Binder side chains at the helical face and strand edge of ribosome-binding factor A

The only aromatic side chain in the site examined here is a tyrosine, set on a helix of the target among alanines, a methionine and leucines. The target is ribosome-binding factor A, a bacterial protein that assists maturation of the small ribosomal subunit. Its partner is a 63-residue minibinder whose two helices are joined by a loop. All structures and binding outcomes below are computed predictions; none is a measurement.

Target sequence: MKNNPRISRINDEILKELSQIIRGELKDPRIGSMTSVVRAETTPDLKYCKVYVSVLGNDEEKNSVMQGLKNATGFIRRLVAQRVNLRITPEFTFKLDESAEYAIHMEQLLRKISKDLKEKEANEGEE
Starting binder sequence: SREIRRRIRRYLRTAERGMRNKEEAIDQYERLGLDDPEILEKLRAIYRKYANNRRQMLRLLAQ

The predicted pose of the binder on its target:
Amino acid sequence: MKNNPRISRINDEILKELSQIIRGELKDPRIGSMTSVVRAETTPDLKYCKVYVSVLGNDEEKNSVMQGLKNATGFIRRLVAQRVNLRITPEFTFKLDESAEYAIHMEQLLRKISKDLKEKEANEGEE
Amino acid sequence: SREIRRRIRRYLRTAERGMRNKEEAIDQYERLGLDDPEILEKLRAIYRKYANNRRQMLRLLAQ
């Protein structure tokens, strides 16, 4: 992500407002108790904003929360438009933050690669 | 072995990007004073795992 102080400031304002809205202003309070906003990534033209969220629960609960956020997108956008002074309020897309899972997967792949290299070295030396 | 090294270099770039993304998220949380200490600890743990993965990749490439 390029270091753009204007976009960084906009992302900060959006993150702060989204955190407040999702925590306590959605119709379904279970979403707020299960969901934390991790970061917001707004395009420089202000048209789109990806919002990464961390959701408590199993896969079914996560899918339910993500569908609830999708259903609430219009309401959320309207509130942000009222509260954040932007020329254009971006369209929000909510994404589940799965970076922990990816880091674990990467660790597992590295362990497999290391094991395979050790096994190849052992087999080549046994002649 | 060249294919394995190319794959590891690809993972290395991904891990470094992941570390930067988590560092930025941590900085943003601290700057905004967001009251969710569980998320902040989660972000730090993820950063550390990417950093450990990066160390392992550098070790493998040095062989």

The tyrosine is target Tyr102. In the starting model, binder Tyr50 packs on it, and binder Tyr11, Ala15 and Met57 cover the neighbouring Met106, Leu109 and Leu110. Binder Lys22 pairs with target Asp97, and binder Arg31 with target Asp12. At the other edge, binder Tyr29 reaches the strand residues Val37 and Val38. Each trial is compared with the best design so far, called the reference, which is at first the starting design.

Trial 1 combines Thr14Phe+Tyr29Trp, both in helix 1. Against the target, this variant is predicted to perform worse than the reference, which stays unchanged. Phe14 still packs on target Tyr102 but no longer on Met106. Trp29 hydrogen-bonds to the backbone of Val38 instead of Val37 and loses the packing of Tyr29 on both valines. The larger ring possibly fits this edge less well.

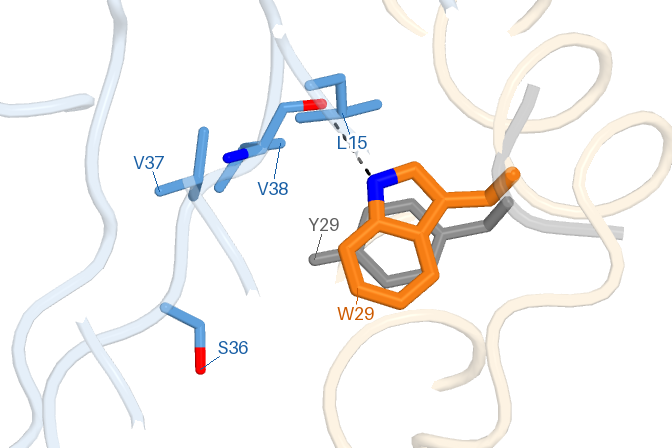
Close-up of Tyr29Trp with target Leu15, Ser36, Val37 and Val38; the old side chain is gray, the new one orange and the target's residues blue. Dashes in these pictures mark polar contacts in a single prediction; the discussion ignores those that don't recur across predictions.

Trial 2 combines Gln28Ile in helix 1 with Lys42Glu in helix 2. The pair is, by prediction, a large loss for binding, and the reference stands. Gln28 hydrogen-bonds to target Asp12 and packs on Leu15, while Lys42 hydrogen-bonds to Ser54. The variant has no reliable bound arrangement, so its new contacts cannot be read. Isoleucine cannot replace the polar contact to Asp12, a plausible part of the loss.

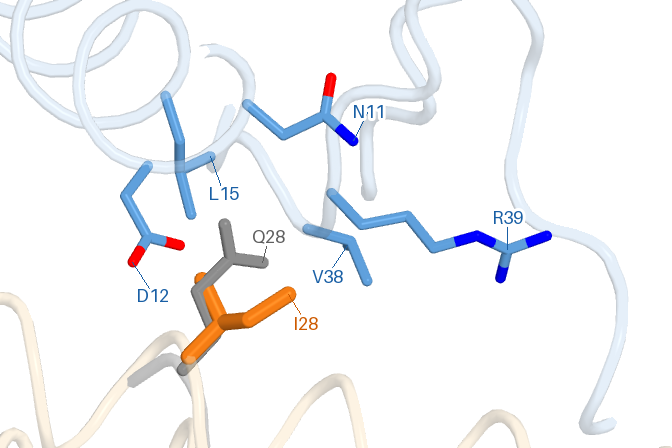
Close-up of Gln28Ile, laid onto the earlier design's pose, with target Asn11, Asp12, Leu15, Val38 and Arg39.

Trial 3 combines Ile4Ala+Tyr29Val in helix 1. According to the prediction, the variant binds the target worse than the reference, which is retained. Ile4 packs on target Leu117, and Ala4 makes no lasting contact. Val29 has only a slight touch on Val38, without the hydrogen bond of Tyr29. Both replacements are smaller, which probably leaves apolar target surface uncovered.

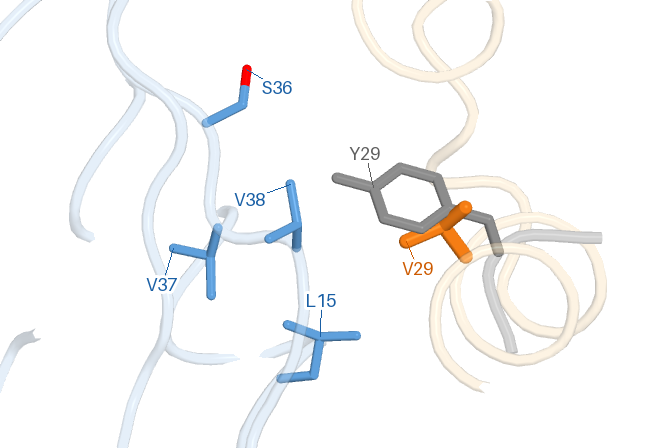
Close-up of Tyr29Val with target Leu15, Ser36, Val37 and Val38.

Trial 4 combines Glu24Gln in helix 1 with Leu60Met near the end of helix 2. With both applied, binding to the target is presumably maintained, and the reference is not replaced. Glu24 has only a marginal contact with target Met1, which Gln24 lacks. Met60 packs on Ile113 as well as Ser114, whereas Lys49 loses its packing on Ile104. Methionine is also apolar, which may be why this exchange is tolerated.

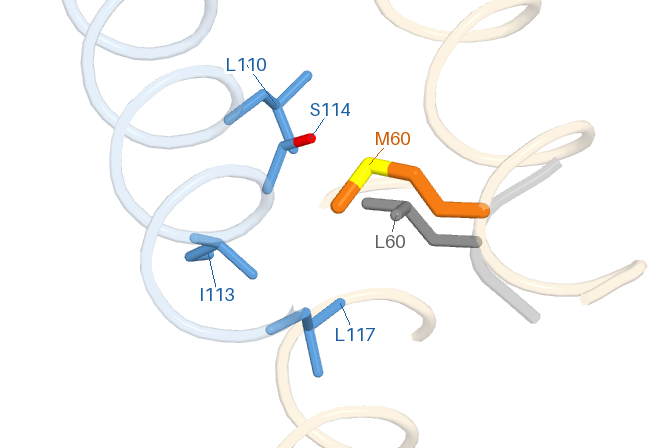
Close-up of Leu60Met with target Leu110, Ile113, Ser114 and Leu117.

Trial 5 combines the adjacent helix 2 substitutions Lys49Leu+Tyr50Phe. Together they are predicted to be neutral with respect to affinity for the target, and the reference remains. Leu49 gives up the salt bridge with target Glu107 but still packs on Ala103. Phe50 lacks the hydrogen bond to the backbone of Ser99, yet packs on Ser99, Tyr102 and Ala103. The surviving apolar contact may offset the lost polar ones.

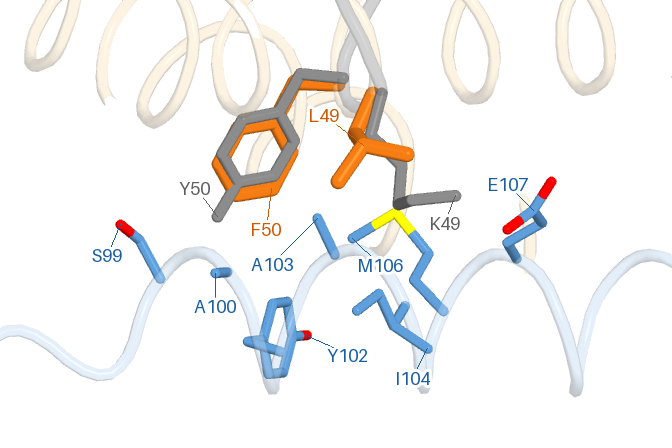
Close-up of Tyr50Phe and Lys49Leu with target Ser99, Ala100, Tyr102, Ala103, Ile104, Met106 and Glu107.

Trial 6 combines Thr14Glu in helix 1 with Leu43Phe in helix 2. When both are put into the binder, predicted affinity for the target rises, and this variant becomes the reference. Glu14 packs on target Tyr102 but not Met106. Phe43 packs on Val38, which Leu43 only grazes. Elsewhere, Tyr29 loses its packing on Val38, Leu34 on Leu15 and Leu60 on Ser114. The added aromatic surface against Val38 may help, but the two substitutions are not separated.

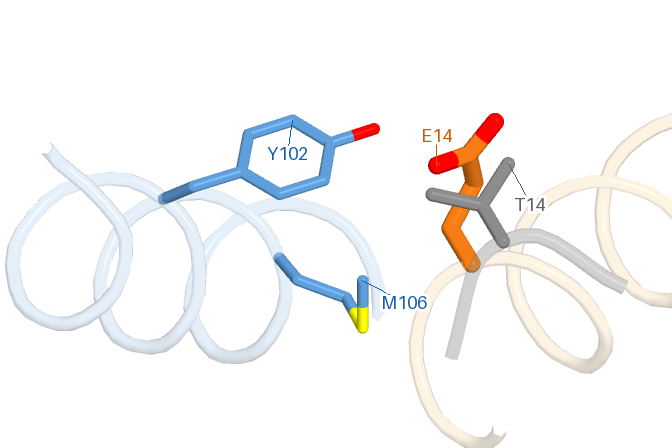
Close-up of Thr14Glu with target Tyr102 and Met106.

Trial 7 combines Leu34Ile in the loop with Lys42His in helix 2. Against the target, the variant is predicted to perform on par with the reference, which is kept. Both positions have only light contacts: residue 34 shifts from Leu15 and Ser19 to Leu15 and Arg23, and residue 42 from Leu56 to Ser54. With so little contact at stake, a small effect is unsurprising.

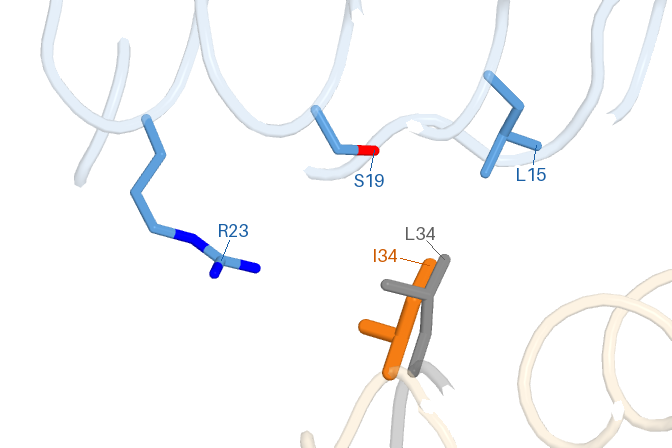
Close-up of Leu34Ile with target Leu15, Ser19 and Arg23.

Trial 8 combines Ala15Lys in helix 1 with Met57His in helix 2. The pair is, by prediction, a large loss for binding, and the reference holds. Ala15 packs on target Met106 and Met57 on Leu110; the variant yields no dependable complex. Both replacements put more polar side chains against apolar residues, a likely source of the loss.

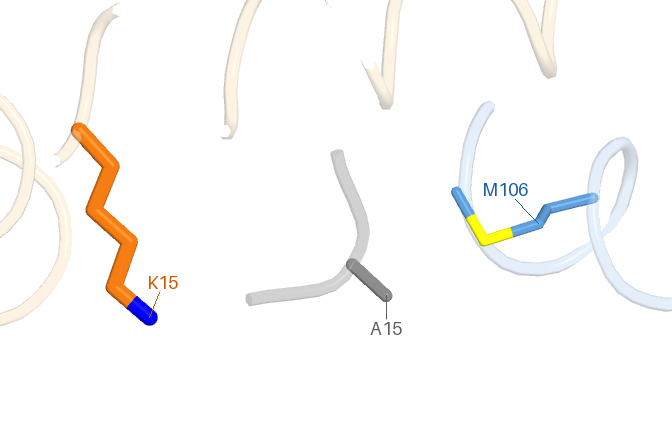
Close-up of Ala15Lys, laid onto the earlier design's pose, with target Met106.

Trial 9 combines Arg10Met+Glu14Ile in helix 1. According to the prediction, the variant binds the target far worse than the reference, which is unchanged. Arg10 has no lasting target contact, while Glu14 packs on Tyr102. No trustworthy placement of the variant emerges, and the earlier contacts alone do not explain so large a drop.

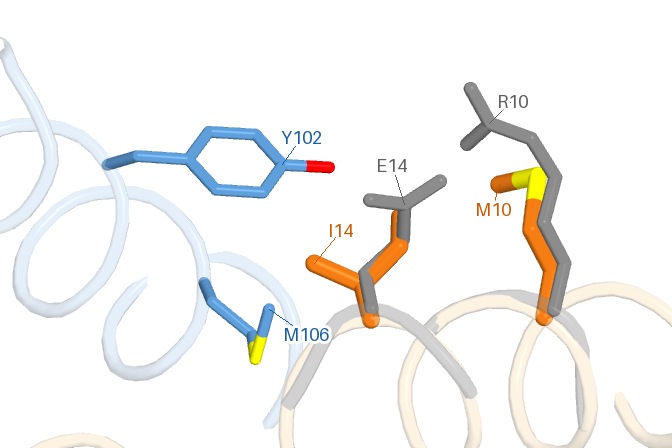
Close-up of Glu14Ile and Arg10Met, laid onto the earlier design's pose, with target Tyr102 and Met106.

Trial 10 combines Glu14Ile, seen again, with Asn53Gln in helix 2. With both applied, binding to the target is presumably much reduced, and the reference is retained. Asn53 hydrogen-bonds to the backbone of target Ala103 and packs on Met106, Glu107 and Leu110. The binding mode of the variant is uncertain. The longer glutamine may not preserve that arrangement, but Ile14 could equally be responsible.

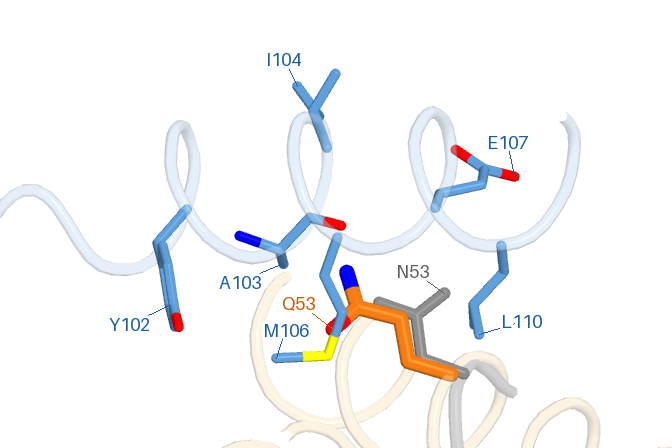
Close-up of Asn53Gln, laid onto the earlier design's pose, with target Tyr102, Ala103, Ile104, Met106, Glu107 and Leu110.

Trial 11 combines Tyr50Asn+Leu60His in helix 2. Together they are predicted to reduce affinity for the target, and the reference stays. Asn50 hydrogen-bonds to target Tyr102 but loses the broad packing of Tyr50, and His60 packs on Leu117. The whole binder shifts: Ile4 gains packing on Asp116 and Lys120, Arg7 comes near the like-charged Lys112, and Lys22 loses its salt bridge with Asp97. Loss of the aromatic ring at position 50 may contribute.

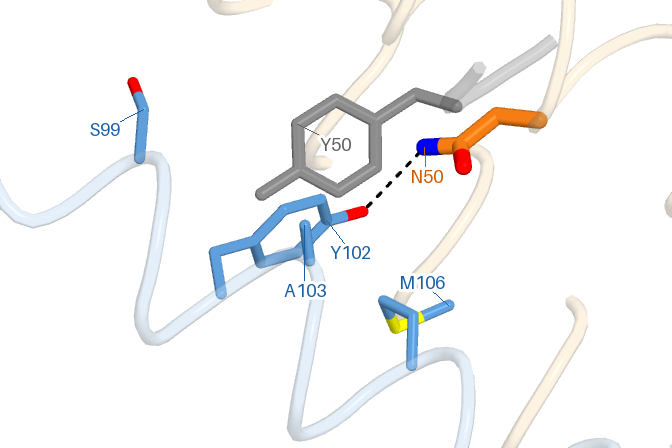
Close-up of Tyr50Asn with target Ser99, Tyr102, Ala103 and Met106.

Trial 12 combines Gln28Glu in helix 1 with Met57Arg in helix 2. When both are put into the binder, predicted affinity for the target falls sharply, and the reference is not displaced. Gln28 again contacts Asp12 and Leu15, and Met57 packs on Leu110. The variant's pose cannot be trusted, but Glu28 would bring a negative charge towards acidic Asp12, a probable penalty.

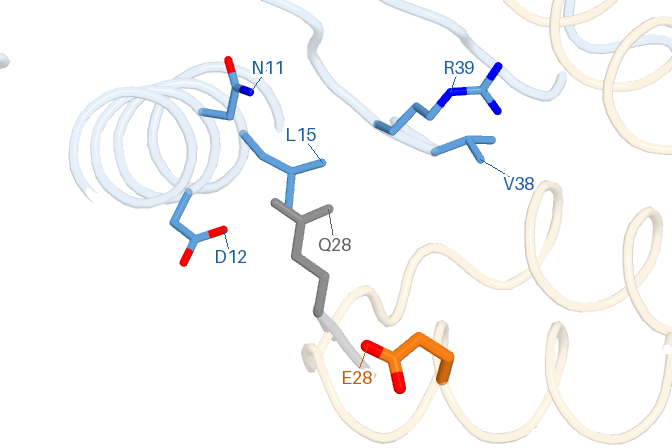
Close-up of Gln28Glu, laid onto the earlier design's pose, with target Asn11, Asp12, Leu15, Val38 and Arg39.

Trial 13 combines Tyr11Gln in helix 1 with Lys42Pro in helix 2. Against the target, the variant is predicted to perform far worse than the reference, which remains. Tyr11 packs on target Met106 and Leu109; Lys42 only brushes Leu56. The model gives no firm complex. Proline is poorly suited to a helix, and glutamine lacks an aromatic ring, so either change may contribute.

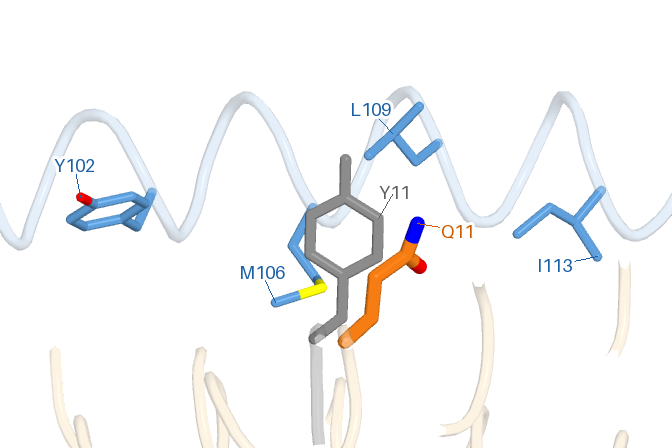
Close-up of Tyr11Gln with target Tyr102, Met106, Leu109 and Ile113.

Trial 14 combines Ile4Phe+Arg31Thr in helix 1. The pair is, by prediction, a large loss for binding, and the reference is kept. Phe4 packs on target Ile113 and Leu117, more than Ile4 does. Thr31 makes no lasting contact, so the salt bridge between Arg31 and Asp12 disappears. That lost charge pairing is the likelier cause.

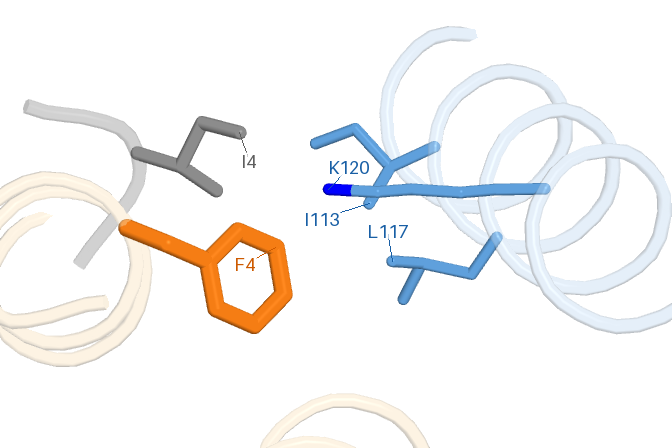
Close-up of Ile4Phe with target Ile113, Leu117 and Lys120.

Trial 15 combines Arg7Glu in helix 1 with Ile39Gly in helix 2. According to the prediction, the variant binds the target better than the reference and replaces it. Residue 7 has no lasting contact before or after, and residue 39 merely grazes Ser36 in both designs. Elsewhere, Tyr29 gains packing on Val37, Leu34 on Lys16 and Asp36 on Arg23. The contacts do not show how the substitutions produce this.

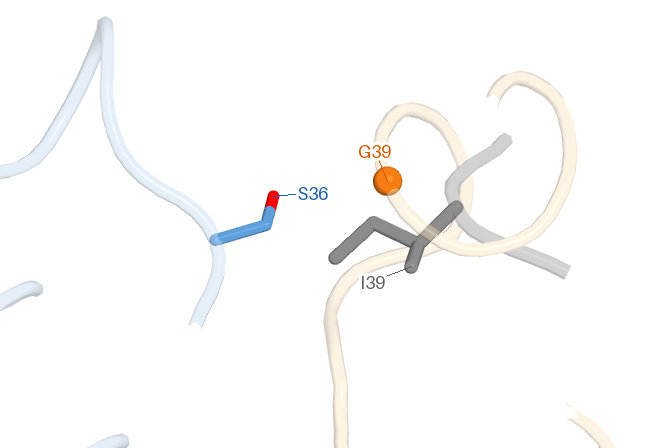
Close-up of Ile39Gly with target Ser36.

Trial 16 combines Ala25Ser in helix 1 with Lys49Arg in helix 2. With both applied, binding to the target is presumably maintained, and the reference does not change. Ser25 gains a hydrogen bond to the backbone of target Val38. Arg49 repeats the contacts of Lys49, packing on Ala103 and Ile104 and pairing with Glu107, as expected from its like charge.

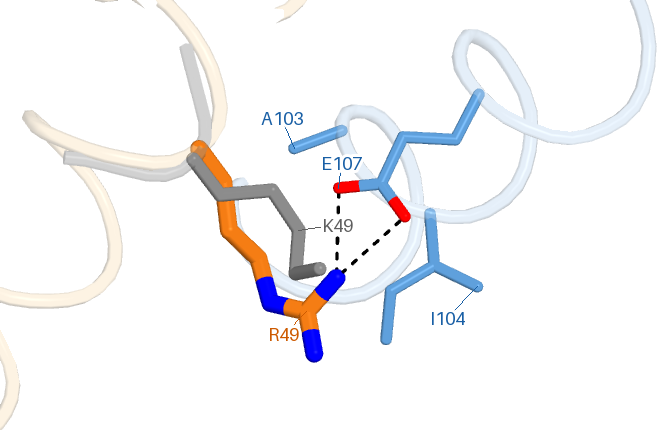
Close-up of Lys49Arg with target Ala103, Ile104 and Glu107.

The best design overall is therefore the variant from trial 15, carrying Arg7Glu+Thr14Glu+Ile39Gly+Leu43Phe. It is predicted to bind far better than the starting design. In its model, Phe43 packs on target Val38, and Asp36 forms a salt bridge with Arg23.

Final binder sequence: SREIRREIRRYLREAERGMRNKEEAIDQYERLGLDDPEGLEKFRAIYRKYANNRRQMLRLLAQ

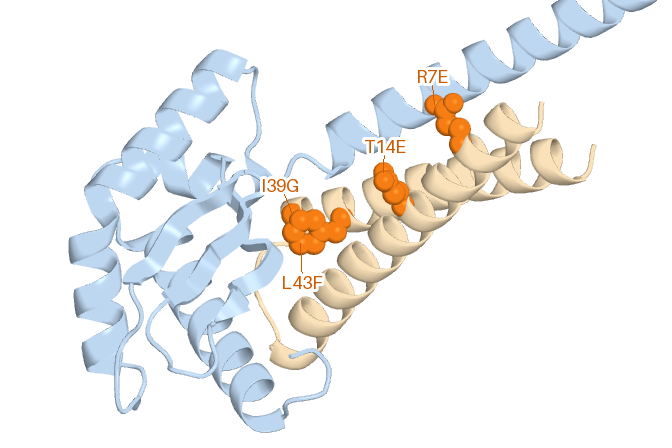
The whole final complex, with the target pale blue, the binder pale orange and the side chains that differ from the start shown as orange spheres.

Taken together, the predictions favor a binder that covers the target's helical face with apolar and aromatic side chains and places polar groups at its margins. Tyr11 and Met57 supply apolar contact around Met106, Leu109 and Leu110, and small Ala15 sits against Met106; polar or charged replacements at these positions appear only in variants with large predicted losses. Position 50 seems to need an aromatic ring facing Tyr102, since phenylalanine is tolerated and asparagine accompanies a loss. Tyrosine is the best residue seen at position 29, beside Val37 and Val38. Near Asp12, the predictions favor Gln28 and Arg31, and avoiding acidic or apolar residues at position 28. Asn53 is best left in place. Glutamate at 14 and phenylalanine at 43 arrive together in a gain, whereas isoleucine at 14 appears in two large losses. Position 49 is forgiving, accepting lysine, arginine or, alongside Phe50, leucine. Position 42 accepts histidine, while glutamate and proline there occur only in large losses. Because every trial pairs two substitutions, these preferences remain inferences about each position.